User: What surface of the target does this minibinder cover?

Advisor: It covers a helix, an exposed strand beside it and nearby loops on a Rid family hydrolase from Burkholderiales.

Target: GGGRACCSSPARSASAPTGPCPETVEEQIDLAFQRLGAILQAAGLGFEDLVELVSYHVDVDKQLAAFREIKDRYIRADAPAWTILGVAALARPTLFVEIKAVAATRAA

Starting binder: MSMLLEIRIRTNSDPDAPWPVEVSLIRLRVVDDDGEEVEYLSDELAVAENDDEQLERAEELVRRMRRLVEELDQ

Backbone model:
């Protein structure tokens, strides 16, 4: 245990071991984009270097507006084509959003 | 030479899951001017203990590949 804790469950736990919990679908999507940005930054890249973005959504009709709003905080209009798919299920039954992103360095 | 970085991120609705977001696949490819792959690195991060560890491993892997690309470009 200890001070601030990350949520151990997206649904309801207030006792997670580290940091604030991403309790809502929106908070989890935002964290996913934060993670994407951190990995890009480690490569010396930014969101502007993305060449492909695909997202897969369980219950896409219920989450698309929130996803767009959050995506627009990170990815501006000059971003690559973004493909959005509604799917019946992802690899595990509790996964509800999967994002695949491809970035490339610019030519030397 | 150029580098392609592929990232896969998933969110999890399971209230019992230990972490709500996972980075599960990072793929790094280096191609020469003819389009031939000269280096490839992939890491599956499923064995990390927590969300922060997954990110740290992904960042270190990416930094390592970037340094390799810079060395090959000389």
């Amino acid at each position: 245990g200890g001070g601030r804790a990350c949520c151990s469950s997206p649904a309801r736990s207030a006792s997670a071991p580290t940091g604030p919990c991403p309790e809502t679908v929106e908070e989890q999507i935002d964290l996913a984009f934060q993670r994407l940005g951190a990995i890009l930054q480690a490569a010396g890249l930014g969101f502007e270097d993305l060449v492909e973005l695909v997202s897969y959504h369980v219950d896409v009709d219920k989450q698309l507006a929130a996803f767009r709003e959050i995506k627009d905080r990170y990815i501006r209009a000059d971003a690559p084509a973004w493909t959005i798919l509604g799917v019946a299920a992802l690899a595990r039954p509790t996964l509800f959003v999967e994002i695949k992103a491809v970035a490339a360095t610019r030519a030397a | 030479m150029s580098m392609l970085l592929e990232i896969r991120i998933r969110t999890n609705s399971d209230p019992d899951a230990p972490w709500p977001v996972e980075v599960s696949l990072i793929r790094l490819r280096v191609v020469d001017d003819d389009g031939e792959e000269v280096e490839y690195l992939s890491d599956e991060l499923a064995v990390a203990e927590n969300d922060d560890e997954q990110l740290e491993r992904a960042e270190e892997l990416v930094r390592r590949m970037r340094r390799l690309v810079e060395e090959l470009d000389q």

The binder's first strand pairs with the target strand around F96 to A103, while its second strand and helix rest against the target helix around Q28 to A43. All structures and binding effects here, however believable, are computed and not measured.

User: What does R10F+A58M do to the binder?

Advisor: Predicted affinity is essentially unchanged. On the first strand, F10 still touches target L95 and E98, giving up the salt bridge to E98 but also a like-charge encounter with R92, changes that may cancel. Helix residue 58 meets target I39 either way. The start remains the working design.

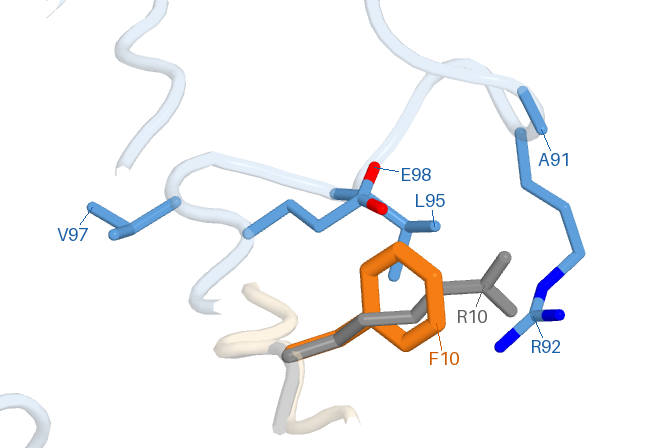
R10F near target R92, L95 and E98, with the old side chain gray, the new one orange and target residues blue. The close-ups each come from a single predicted structure, whose polar contacts are dashed; the discussion ignores those that don't recur across predictions.

User: And T11E+S13E?

Advisor: Predicted binding is much weaker, and no reliable pose emerges. Binder T11 normally hydrogen-bonds to the backbone of target F96 and V97, and S13 to T94. Added charge may disturb this end of the strand pairing, though either mutation could be responsible.

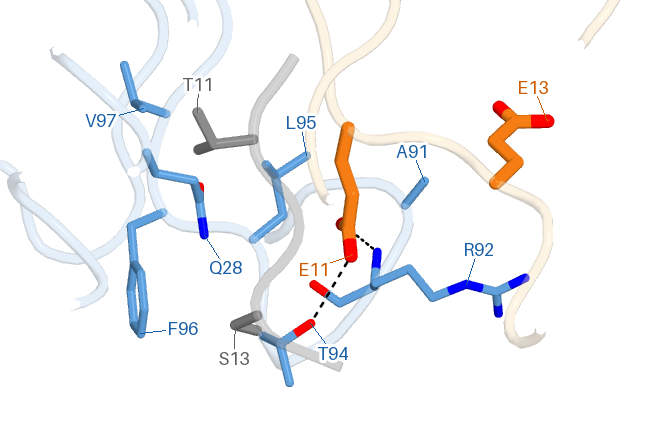
T11E+S13E beside target Q28, T94, F96 and V97.

User: What about T11E+D51S?

Advisor: The predicted effect is strongly negative. The binder shifts, and E11 loses threonine's backbone bonds, touching only target L95. In the binder helix, S51 replaces a salt bridge to target R35 with a hydrogen bond. T11E is common to both setbacks, suggesting that this site tolerates a carboxylate poorly.

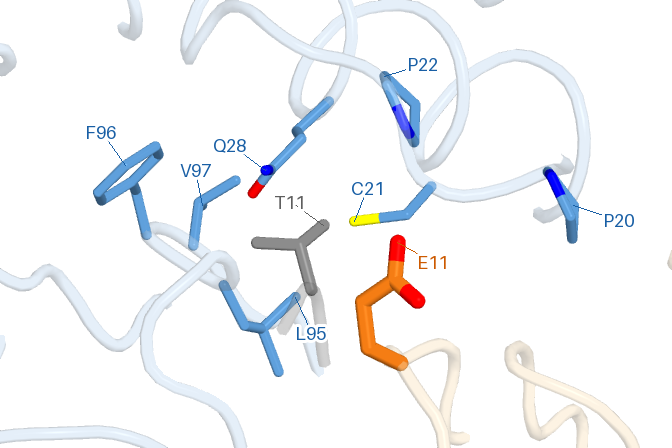
T11E among target Q28, L95, F96 and V97.

User: How does R27A+V31L+L41D+R66A fare?

Advisor: The predicted effect is neutral. Binder positions 27, 31 and 41 have no lasting target contact before or after. In the helix, A66 still touches target A43 without arginine's hydrogen bond to its backbone, so that bond looks dispensable.

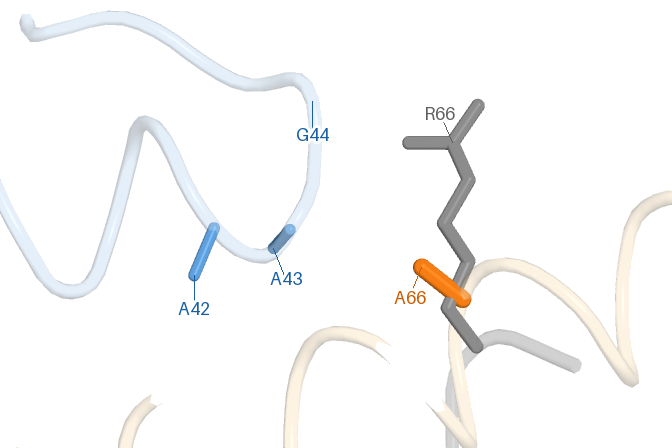
R66A next to target A42, A43 and G44.

User: What happens with L5V+P18K?

Advisor: Predicted affinity holds level. Binder V5 keeps the backbone pairing with target A103, as suits a strand-friendly residue, and loop position 18 stays clear of the target.

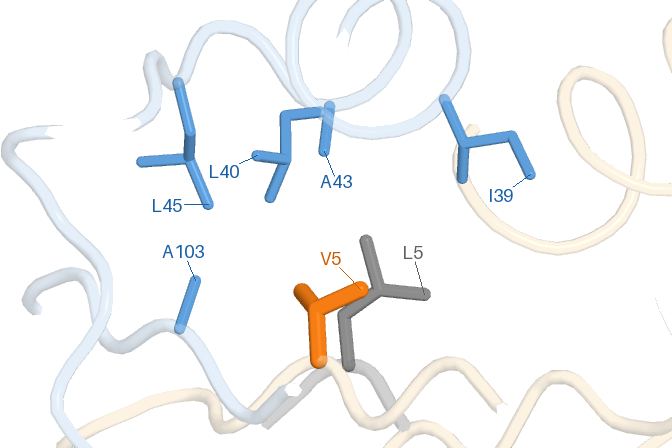
L5V near target I39, L45 and A103.

User: And the candidate R8E+L55V?

Advisor: Predicted binding is about the same. Binder R8 lay against target E98; E8 faces that like charge but also touches K100, which may compensate. The shorter V55 largely withdraws from target R35 and A38. The working design is still the start.

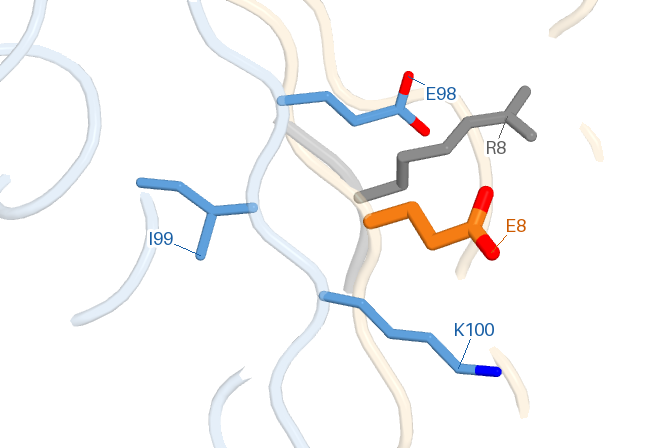
R8E beside target E98, I99 and K100.

User: What comes of L5K+E6S?

Advisor: Predicted affinity falls sharply, and the binder takes a different pose. Its residue 5 pairs with target T105 instead of A103, and residue 6 moves from V102 to A104, so the strand has slipped. Lysine may be unwelcome in a nonpolar spot that accepts leucine and valine, although E6S could contribute.

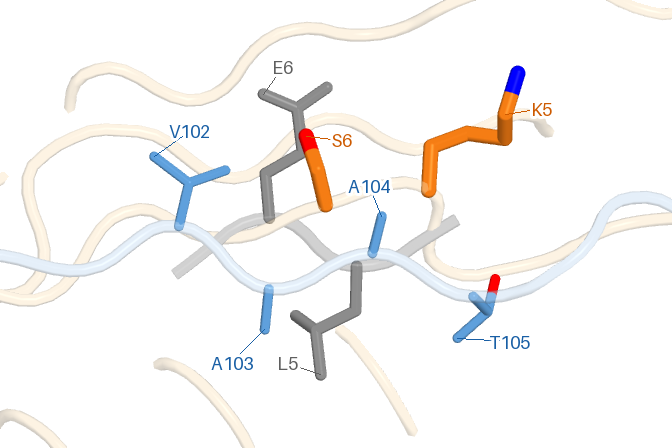
L5K+E6S along target V102 to T105, with the old binder laid onto the new pose.

User: How about I9K+R10A?

Advisor: The predicted effect is heavily negative, with no dependable pose. Binder I9 nestles against target A32, R35 and L36, where lysine would bring a charge into nonpolar packing beside an arginine. That seems the likelier cause, since position 10 has already done without its salt bridge.

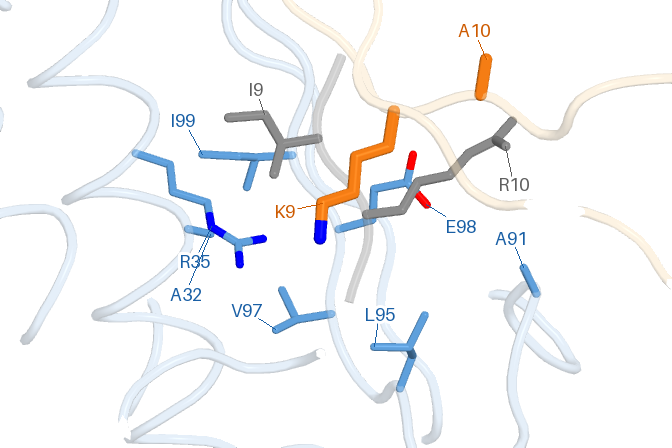
I9K+R10A near target A32, R35, L95 and E98.

User: What does M3L+I7W+R8N+N12Q do?

Advisor: Predicted binding is far weaker, and the binder's placement becomes uncertain. The original first-strand residues touch target T105, L36 and I39, E98, and T94, respectively. Tryptophan may be too large for the space I7 fills against the target helix, but the mutations cannot be separated.

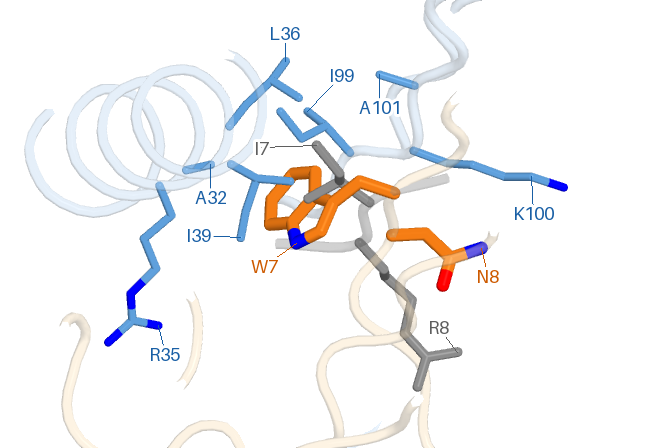
I7W+R8N by target L36, I39, K100 and A101.

User: And S2K+T11I+S13E+D51S?

Advisor: Predicted affinity rises, and this becomes the working design. With a shift in pose, binder I11 keeps the backbone pairing and extends its packing to target I29, A32 and F96, plausibly suiting a nonpolar niche better than threonine does. E13 keeps its backbone bond to target T94 and reaches P20, S51 hydrogen-bonds to R35, and K2 only grazes the target. No mutation earns sole credit, but S13E and D51S can evidently be accommodated, which further implicates T11E in the earlier losses.

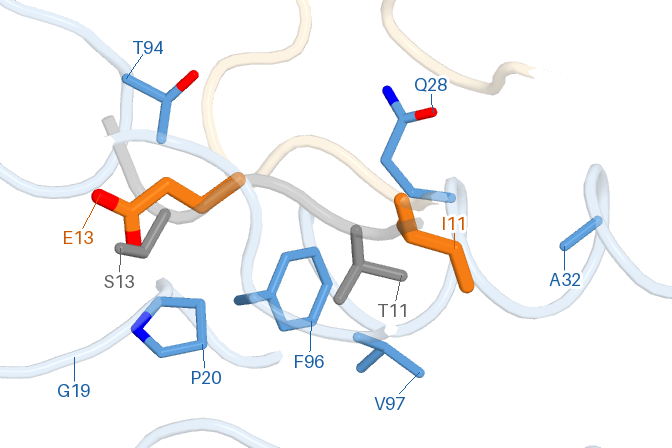
T11I+S13E among target P20, Q28, A32, T94 and F96.

User: Starting from there, what about V21I+V62A?

Advisor: The predicted effect is positive, so both mutations carry forward. On the binder's second strand, I21 stays against target L31 and A32 but loses valine's contacts with Q28 and R35. A62 still meets target A42 and A43, and binder R66 now reaches G44. A smaller residue may let the helices settle together, but the contacts do not clearly explain the gain.

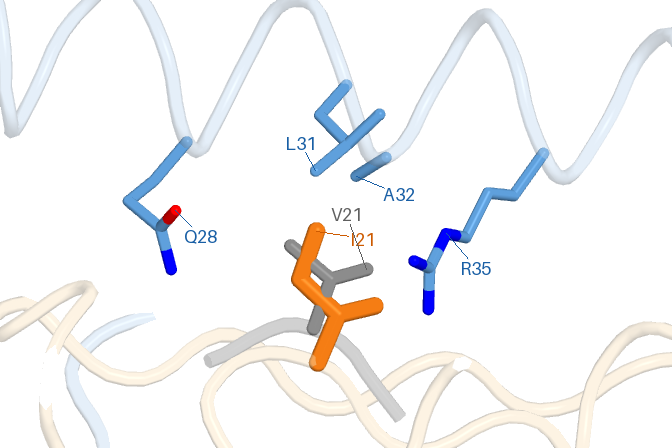
V21I against target Q28, L31, A32 and R35.

User: What is the effect of I9V+A62Y?

Advisor: Predicted affinity drops steeply. Binder V9 keeps its backbone pairing but leaves target L36, touching A32 and I99 instead. Y62 hydrogen-bonds to the backbone of target A43 and loses A42. Either an underfilled site at 9 or a bulky ring between the helices could be the cause.

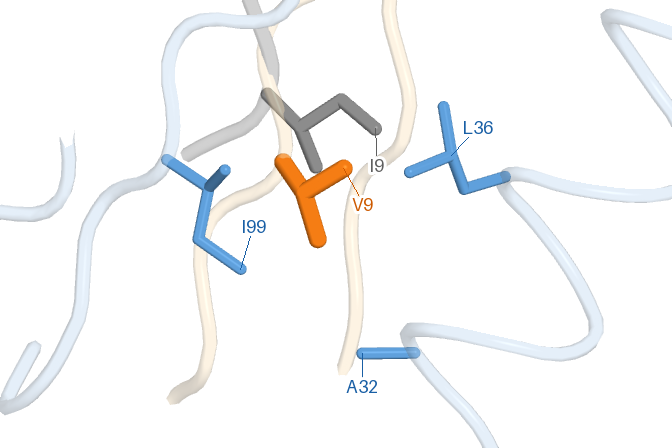
I9V beside target A32, L36 and I99.

User: And I9K+A62Y?

Advisor: Again predicted binding is much weaker, this time without a credible pose. Both candidates containing I9K lose their pose, whereas I9V with the same tyrosine retains one. That suggests charge is especially disruptive beside target L36, while leaving the tyrosine's own cost unresolved.

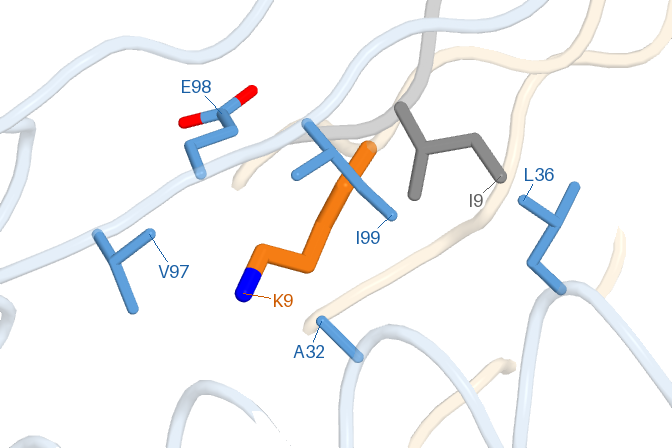
I9K near target A32, L36, V97 and I99.

User: How does D52E+E59L turn out?

Advisor: Predicted binding is stronger, making this the working design. In the binder helix, L59 rests on target A38 and I39, where glutamate touched A38 and A42. E52 gives up aspartate's salt bridge to target R35, and binder R66 gains a hydrogen bond to the backbone of Q41. Leucine's fit to this nonpolar patch is a plausible explanation, though it is not isolated.

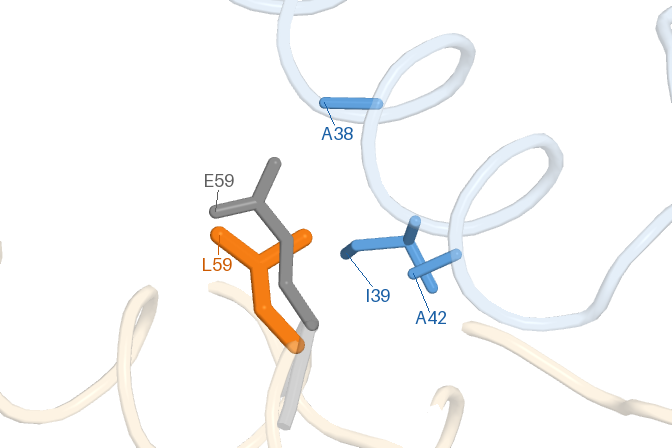
E59L facing target A38, I39 and A42.

User: What about N12D+A48P?

Advisor: The predicted effect is negative. Binder D12 retains asparagine's hydrogen bonds to target Q28 and T94, and even adds a salt bridge to R92. Loop position 48 stays off the target. The contacts do not account for the loss.

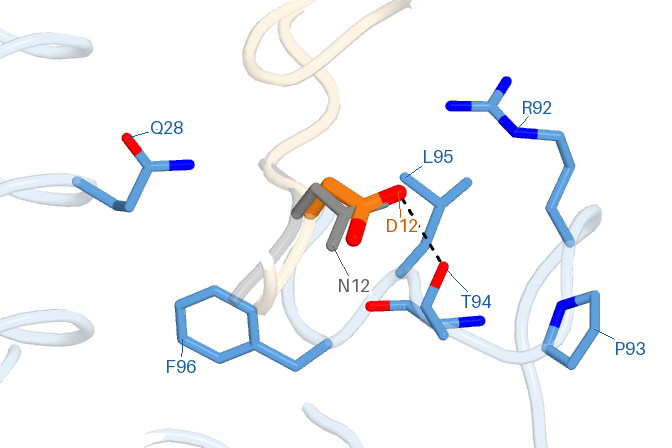
N12D near target Q28, R92, T94 and L95.

User: And N12D+V47D?

Advisor: Predicted affinity falls here too. Binder D12 keeps those hydrogen bonds, now without the salt bridge, and loop position 47 makes no stable contact. The shared N12D is the natural suspect, perhaps because a charge is costly to shield from water, though both loop mutations might affect the fold.

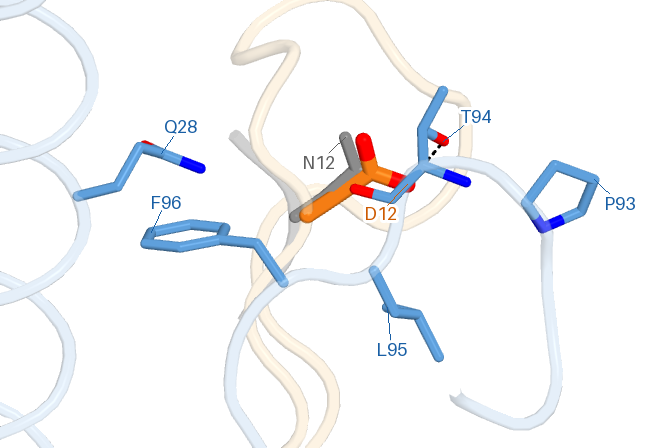
N12D beside target Q28, T94, L95 and F96.

User: Which design comes out best overall?

Advisor: It is the working design carrying S2K+T11I+S13E+V21I+D51S+D52E+E59L+V62A. Its predicted binding is far stronger than the start's, and its interface is modelled with confidence.

Final binder: MKMLLEIRIRINEDPDAPWPIEVSLIRLRVVDDDGEEVEYLSDELAVAENSEEQLERALELARRMRRLVEELDQ

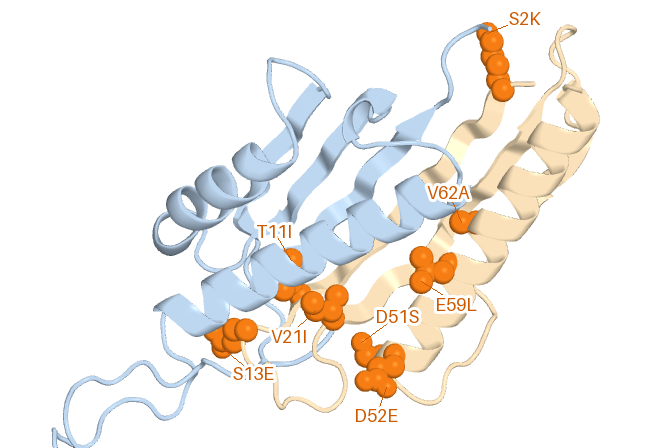
The final complex, with the target pale blue, the binder pale orange and side chains that differ from the start as orange spheres.

User: So what does this target want from a binder?

Advisor: The predictions favor a strand paired in register with the target's exposed edge, through binder positions 3, 5, 7, 9, 11 and 13. Its inward-facing side chains are best nonpolar and moderate in size: leucine or valine at 5, and isoleucine at 7, 9 and 11, against target I39, L36 and A32.

Over the target helix, the favored combination has isoleucine at binder 21, leucine at 59 and alanine at 62, with serine at 51 hydrogen-bonding to target R35. Neutral asparagine is preferred to aspartate at binder 12. Positions 8, 10 and 66 are more forgiving, and individual salt bridges appear less important than packing.

Because the mutations come in groups, these preferences are inferences. The predictions argue against charge at binder 5, 9 and 11 and, less certainly, against shrinking 9 or placing large aromatic rings at 7 and 62.